# Designing a minibinder for a nuclear transport factor 2 family protein

The target was a nuclear transport factor 2 family protein from Alphaproteobacteria.

Target sequence: MKNLELIQFAFNHLNSKEMHAISESFSPNFSFSTPRFKSLNFEQYCEYIDFVSSILEANVKQVSFSDRGVFTIKVSFNIVDNSSKYQKNLEAIGKVIIQDNLIQSLNITYKANQLDLKIIMKIAASIVNHFKNLGLNN

Starting binder sequence: QEPMSPFEIAREFIDAAVDDMYELLIENDNYEVPPKEYKELYKILKKLKKYVSSKAKKYIKILLSKIKEKMAEAGEDFDFDDDDDDFDDD

A model of the two together, with the target as the first chain:
């Protein structure tokens, strides 16, 4: 099934350049959500992926067909800090809705109890650096 | 309908991180943190203040106060006030 291949390709190579290259496979009304982010459009999703890819690598572990056009994916997020040789995996569940051969929505869920303080500190430090790279002034 | 800016996305990440820190350090009496990590966390939280939502600023104030308390309990001589002379004035 072409939709399954698209899902696997898109989530195995998460960065904004690859997402823009397949932008025509996304609905104009595409919506991305996580527990903390609601209804991001495609451009915002690409920016989210750019930011997230600087911190972690996402690997699709499993894709299951739930209903017509509805897919459940298991995603493993690998957080690596080479300077401290730290590595941690986080598990998440994604729900993908495909309609008319276009990705209509992606909803990611995860359990926060997989985080520890060191991971949270690395994420926070990366966010501070990200703000500096966006040119945000005091 | 306006799209969320990169700034708003990054702010949501910060708010999420602050919420997780608050749960871990304030709501959990048993989570032990080495003094060196408290010093690093203090510095990161001070930098985050300028970028966060009003809710997250409140949580950061509580977290900073907890860090000062824990460092004092550990007998650490850390000067928290030297890093706090930025001006937020009018």
């Amino acid at each position: 099934m072409k939709n399954l291949e698209l899902i696997q390709f898109a989530f195995n190579h998460l960065n904004s350049k690859e997402m823009h290259a397949i932008s025509e496979s996304f609905s104009p009304n595409f919506s991305f959500s996580t527990p903390r982010f609601k209804s991001l459009n495609f451009e915002q999703y690409c920016e989210y992926i750019d930011f997230v890819s600087s911190i972690l690598e996402a690997n699709v572990k499993q894709v299951s067909f739930s209903d017509r056009g509805v897919f459940t994916i298991k995603v493993s997020f690998n957080i690596v800090d080479n300077s401290s040789k730290y590595q941690k995996n986080l598990e998440a569940i994604g729900k993908v809705i495909i309609q008319d051969n276009l990705i209509q929505s992606l909803n990611i869920t995860y359990k926060a109890n997989q985080l520890d303080l060191k991971i949270i500190m690395k994420i926070a430090a990366s966010i501070v650096n990200h703000f500096k790279n966006l040119g945000l002034n005091n | 309908q306006e799209p969320m800016s990169p700034f708003e996305i990054a702010r949501e990440f910060i708010d999420a991180a602050v919420d997780d820190m608050y749960e871990l350090l304030i709501e959990n009496d048993n989570y032990e943190v080495p003094p060196k990590e408290y010093k690093e966390l203090y510095k990161i939280l001070k930098k985050l203040k300028k970028y966060v939502s009003s809710k997250a600023k409140k949580y950061i104030k509580i977290l900073l106060s907890k860090i000062k308390e824990k460092m004092a309990e550990a007998g650490e001589d850390f000067d928290f006030d030297d890093d706090d002379d930025d001006f937020d004035d009018d």

All the structures and binding effects here came from computation, and none was measured.

## The binder's first helix

With A10F and L25A installed, both in the binder's first helix, the variant was predicted to be an equivalent binder to the starting design. Neither could be placed on the target with confidence, so we had no contacts to interpret. The starting design remained our baseline, the best design so far, on which the next variant was built.

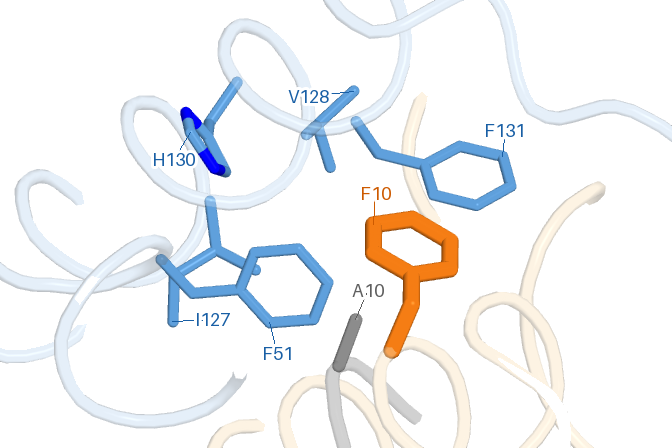
A10F near target F51, I127, V128, H130 and F131, with the old side chain in gray, the new one in orange and target residues in blue. Each close-up shows one of several predicted models, with close polar atoms joined by dashes; the discussion ignores those that don't recur across predictions.

With I14L, in the same helix, predicted binding came out far stronger than for the baseline. Where there had been no reliable pose, there was now a defined one, with binder L14 against target A124 and I127. Leucine and isoleucine are the same size, but leucine branches farther from the backbone and is more comfortable in a helix. Either property may have helped it settle on this nonpolar patch. I14L was carried forward.

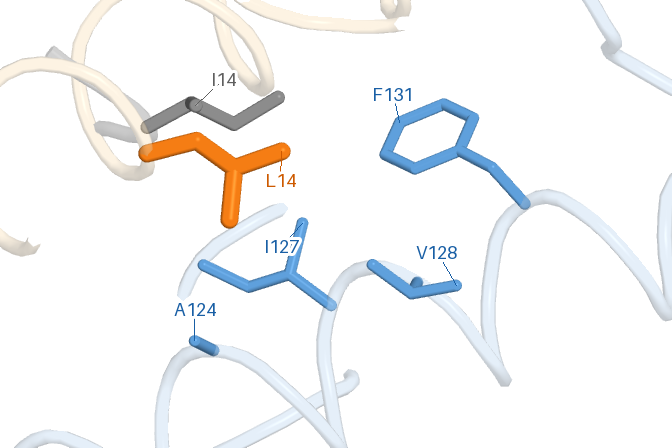
I14L with target A124, I127, V128 and F131.

For D15Y, the predicted result was a loss relative to the baseline. Binder D15 had only grazed target R36, and the tyrosine found no lasting partner. Contacts shifted elsewhere: binder D20 reached target L115, for example, while binder L14 lost target A124 and binder L25 lost target L117. Removing a negative charge near the arginine may have unsettled the pose, and we left this substitution behind.

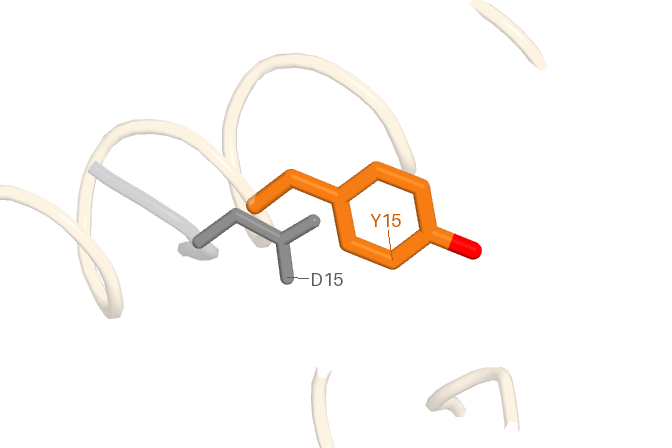
D15Y, with no target residue near enough to be drawn.

F7K and I9L, applied together early in the first helix, yielded a binder computed to be about equivalent to the baseline. Binder F7 had just brushed target F131, whereas the lysine lay against target F131 and L136, presumably using the hydrocarbon part of its side chain. At binder position 9, leucine kept target E47 and exchanged target F51 for Q44. The contacts were rearranged without a net benefit, and the baseline stood.

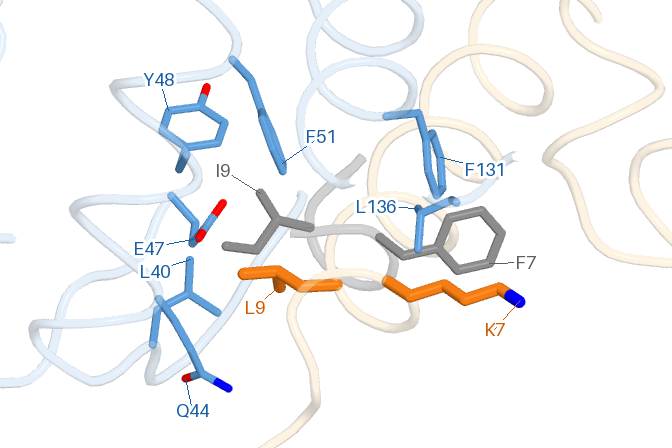
I9L and F7K with target L40, Q44, E47, Y48, F51, F131 and L136.

## The loops and the polar rim

Carrying M4Y and Y31L, both in loops, the binder was impaired in predicted binding. Binder M4 had rested on target F37 and L40, while the tyrosine met target Q44 instead. Binder Y31 had both packed against target L117 and hydrogen-bonded to its backbone; leucine, having no hydroxyl, kept only the packing. The salt bridge from binder D19 to target R36 also disappeared. The lost hydrogen bond was a plausible cause, but either substitution could have contributed, and neither was kept.

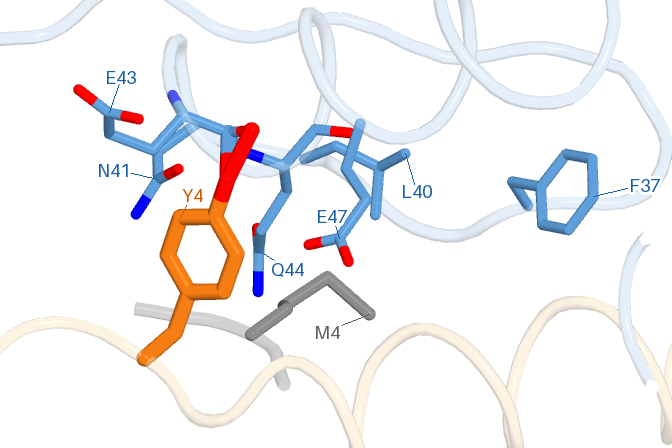
M4Y with target F37, L40, N41, E43, Q44 and E47.

After D20E in the first helix and E37D in the second, the predicted affinity was higher. Binder D20 had touched target I120, and the longer glutamate kept that contact while forming a salt bridge with target R36, which binder D19 gave up. Binder E37 had hardly engaged target L117 and M121, but the shorter aspartate paired with target K118. Binder E40 also gained a salt bridge to target K122.

Notice that neither substitution changed the charge. The benefit probably came from placing the acids better against the target's basic residues, though we could not divide the credit. Both joined the baseline.

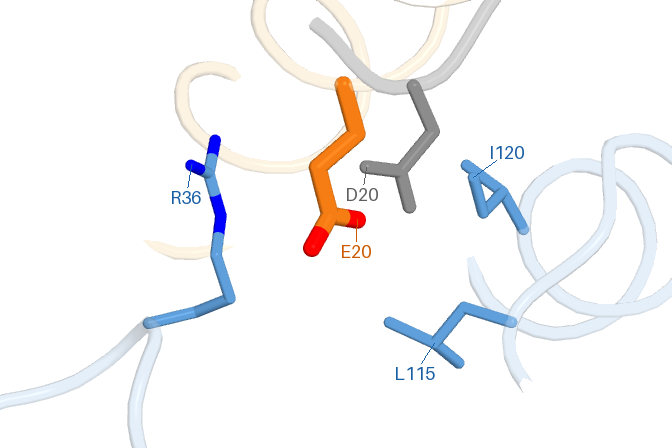
D20E with target R36, L115 and I120.

## The first helix and the target's nonpolar face

With P6V and I9H installed, the variant was predicted to be a far inferior binder. Binder P6 had contacted target E47 and F131; valine kept E47 but traded F131 for F51. Histidine retained the partners of binder I9, target Q44, E47 and F51, and added L40. Contacts alone therefore did not explain the drop. Perhaps a polar ring was costly to bury there, or the proline had helped shape the start of the helix. Both substitutions were dropped.

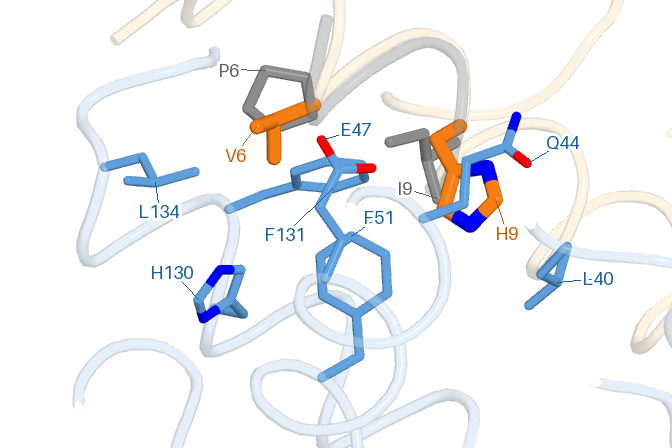
I9H and P6V with target L40, Q44, E47, F51, H130, F131 and L134.

With L14F and A17W, computed binding came out far weaker than for the baseline. Binder L14 had been sitting on target A124, I127 and V128, and binder A17, about a turn along the helix, had lightly touched target I120 and A124. With aromatic rings at both positions, the complex no longer had a dependable pose. Most likely the added bulk did not fit between these helices, although we could not tell which ring mattered more. The baseline stayed.

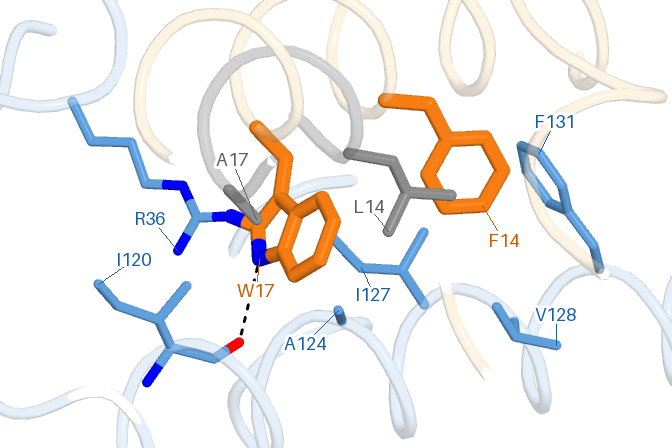
L14F and A17W with target R36, I120, A124, I127, V128 and F131.

For F7W with E23D, the modelled result was a loss in binding. Tryptophan lay against target F131, as binder F7 had, so the larger ring found no new partner. Binder E23 had made glancing contact with target R36, which the shorter aspartate did not maintain. These small changes gave no clear explanation, and the pair was set aside.

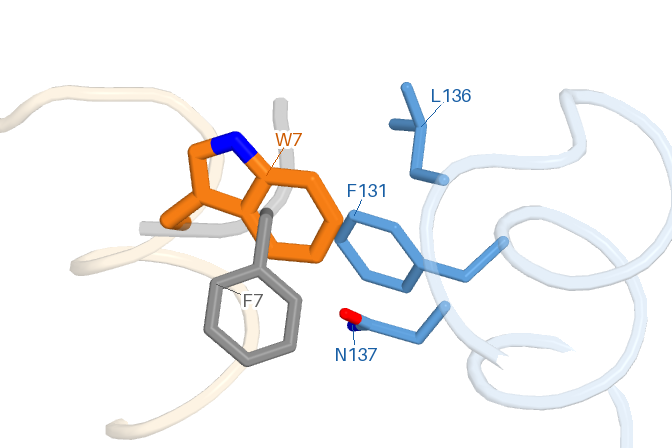
F7W with target F131, L136 and N137.

## Where both helices meet the target

A16M in the first helix and E40W in the second yielded what was predicted to be a much looser binder. Binder A16 had packed against target F37, whereas methionine leaned on target R36. Binder E40 had formed salt bridges with target K118 and K122 while touching M121. Tryptophan still contacted target K118 and M121, but it had no charge to offer the lysines. That was a likely cost, though methionine may have added to it, and neither was retained.

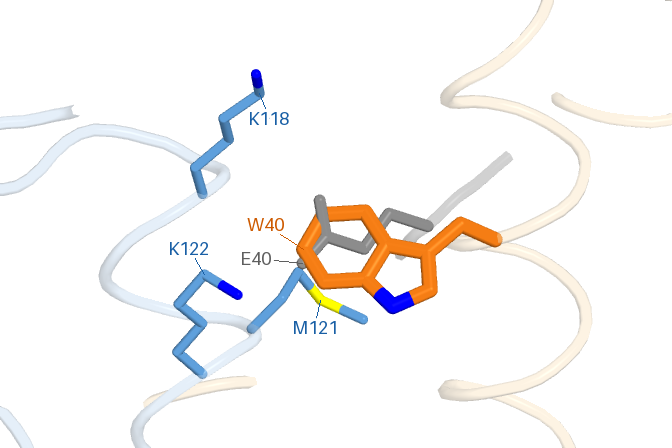
E40W with target K118, M121 and K122.

Carrying L14M and L48V, one in each helix, the binder was severely impaired in predicted binding. Methionine kept the partners of binder L14 and also reached target F131, while binder position 48 moved from target A124 to V128. Around them, binder I9 lost target F51, binder M21 lost target M121, and binder Y51 lost target V128. A flexible methionine and a shorter, less helix-friendly valine may have disturbed how the helices sat together. We kept both leucines.

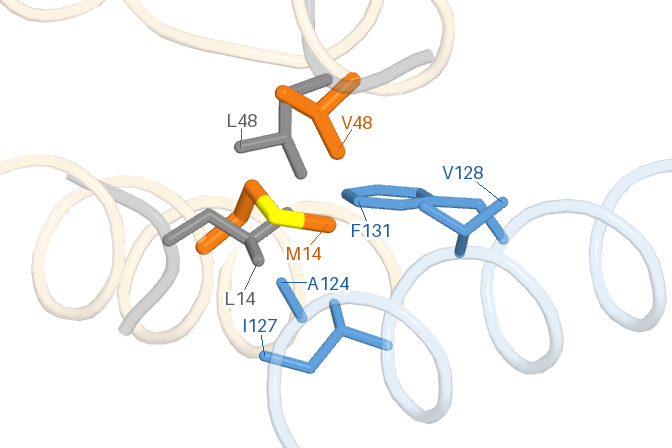
L14M and L48V with target A124, I127, V128 and F131.

After A16N and I44L, the computed affinity was higher. In place of binder A16's packing on target F37, the asparagine made a hydrogen bond to the backbone of target R36. In the second helix, leucine kept binder I44's contacts with target M121 and A125 and added A124, which binder L48 relinquished. An amide suits an exposed loop backbone, and leucine may have fitted better over the small alanines. Either could have driven the gain, and both went forward.

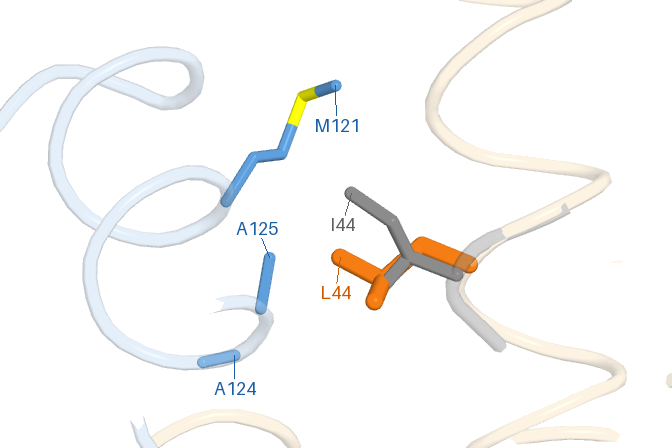
I44L with target M121, A124 and A125.

## The target's loops

With E12Y and L24K installed in the first helix, the variant was predicted to be a superior binder. Binder E12 had lacked a stable partner, but tyrosine covered target F37 and L40, nonpolar loop residues well suited to an aromatic ring. Binder L24 had contacted only target L117. Lysine preserved that, added target D116 and I120, and hydrogen-bonded to the backbone of target L115, as its long stem and polar tip allow. Binder N16 also settled against target F37. Both substitutions entered the baseline, their separate shares unknown.

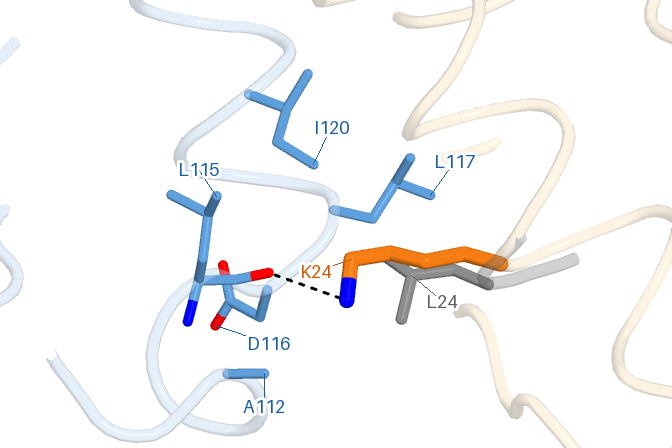
L24K with target A112, L115, D116, L117 and I120.

## The second helix near target V128

With K47L and Y51L, predicted binding came out about equal to the baseline. Binder K47 had made no persistent contact, and leucine there only skimmed target V128 and K132. Leucine in place of binder Y51 packed against the same target residues, V128 and F131. The pair was not adopted.

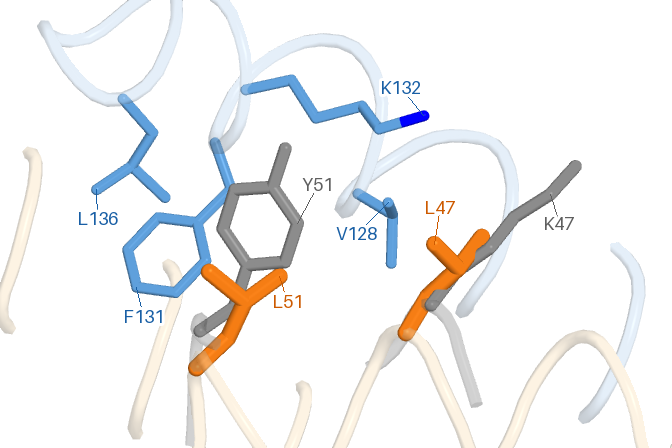
Y51L and K47L with target V128, F131, K132 and L136.

For Y51L alone, the computed result was parity with the baseline. Leucine again covered target V128 and F131, suggesting that this position needed nonpolar bulk more than a ring or a hydroxyl. By comparison, K47L had evidently added little. The tyrosine stayed.

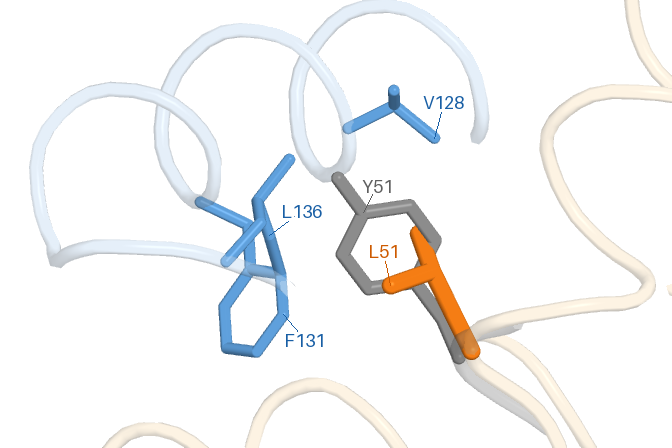
Y51L with target V128, F131 and L136.

## The target's phenylalanines and lysines

A10P and E40Y, applied to the baseline, yielded a far looser binder in the prediction. Binder A10 had nestled against target F51 and F131; proline lost F51 and touched target H130 and F131. Proline lacks the backbone NH that a helix uses for hydrogen bonding, and a distortion would fit the shifted contacts of binder F13, L14 and N16. Tyrosine kept binder E40's contact with target M121 but, like tryptophan earlier, lost the salt bridges to target K118 and K122. Either change could have been costly, and both were discarded.

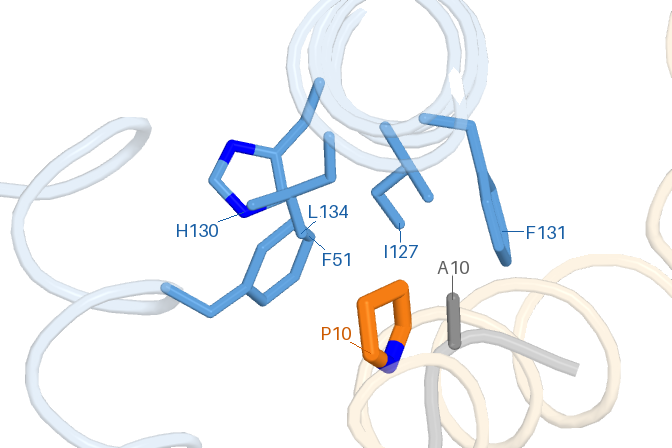
A10P with target F51, I127, H130, F131 and L134.

## What the predictions favored

The best design overall carried E12Y, I14L, A16N, D20E, L24K, E37D and I44L. It had a confidently modelled interface and was predicted to bind far better than the starting design.

Final binder sequence: QEPMSPFEIARYFLDNAVDEMYEKLIENDNYEVPPKDYKELYKLLKKLKKYVSSKAKKYIKILLSKIKEKMAEAGEDFDFDDDDDDFDDD

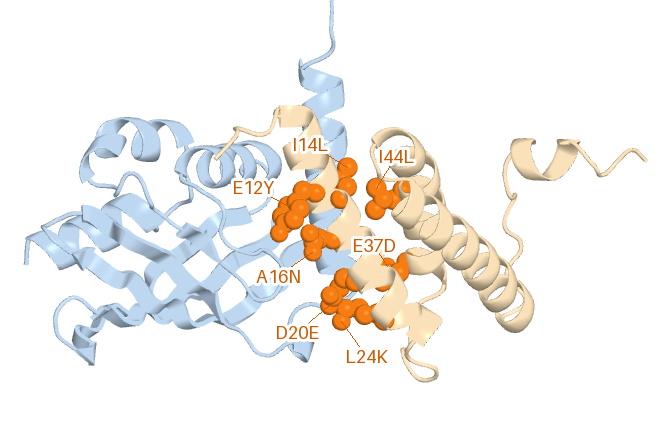
The whole final complex, with the target in pale blue, the binder in pale orange and side chains that differ from the start as orange spheres.

So what did this target want? The predictions favored a nonpolar core, with leucine at binder position 14 against target A124, I127 and V128. That was the only gain traced to a single substitution. Binder M21, L41 and L44 gathered around target M121, and binder Y51 covered target V128 and F131, where leucine served equally well. Binder I9, a small A10 and an aromatic F13 met target F51, binder F7 lay on target F131, and binder Y12 and F13 covered target F37 and L40.

At the rim, they favored acids at binder positions 37 and 40, facing target K118 and K122, and side chains able to hydrogen-bond to the backbone of target L115 and L117, supplied by binder K24 and Y31. Binder N16 and E20 packed against target F37 and I120, but their polar bonds to target R36 were absent from the final model and so looked less dependable.

The predictions disfavored tyrosine in place of binder D15. With the caution that the other changes were tested in pairs, they also argued against aromatic bulk at binder positions 14 and 17, methionine at 14 with valine at 48, histidine at 9 with valine at 6, proline at 10, and giving up the hydroxyl at 31 or the charge at 40. Touching more of the target did not reliably help; shape and chemistry appeared to matter more.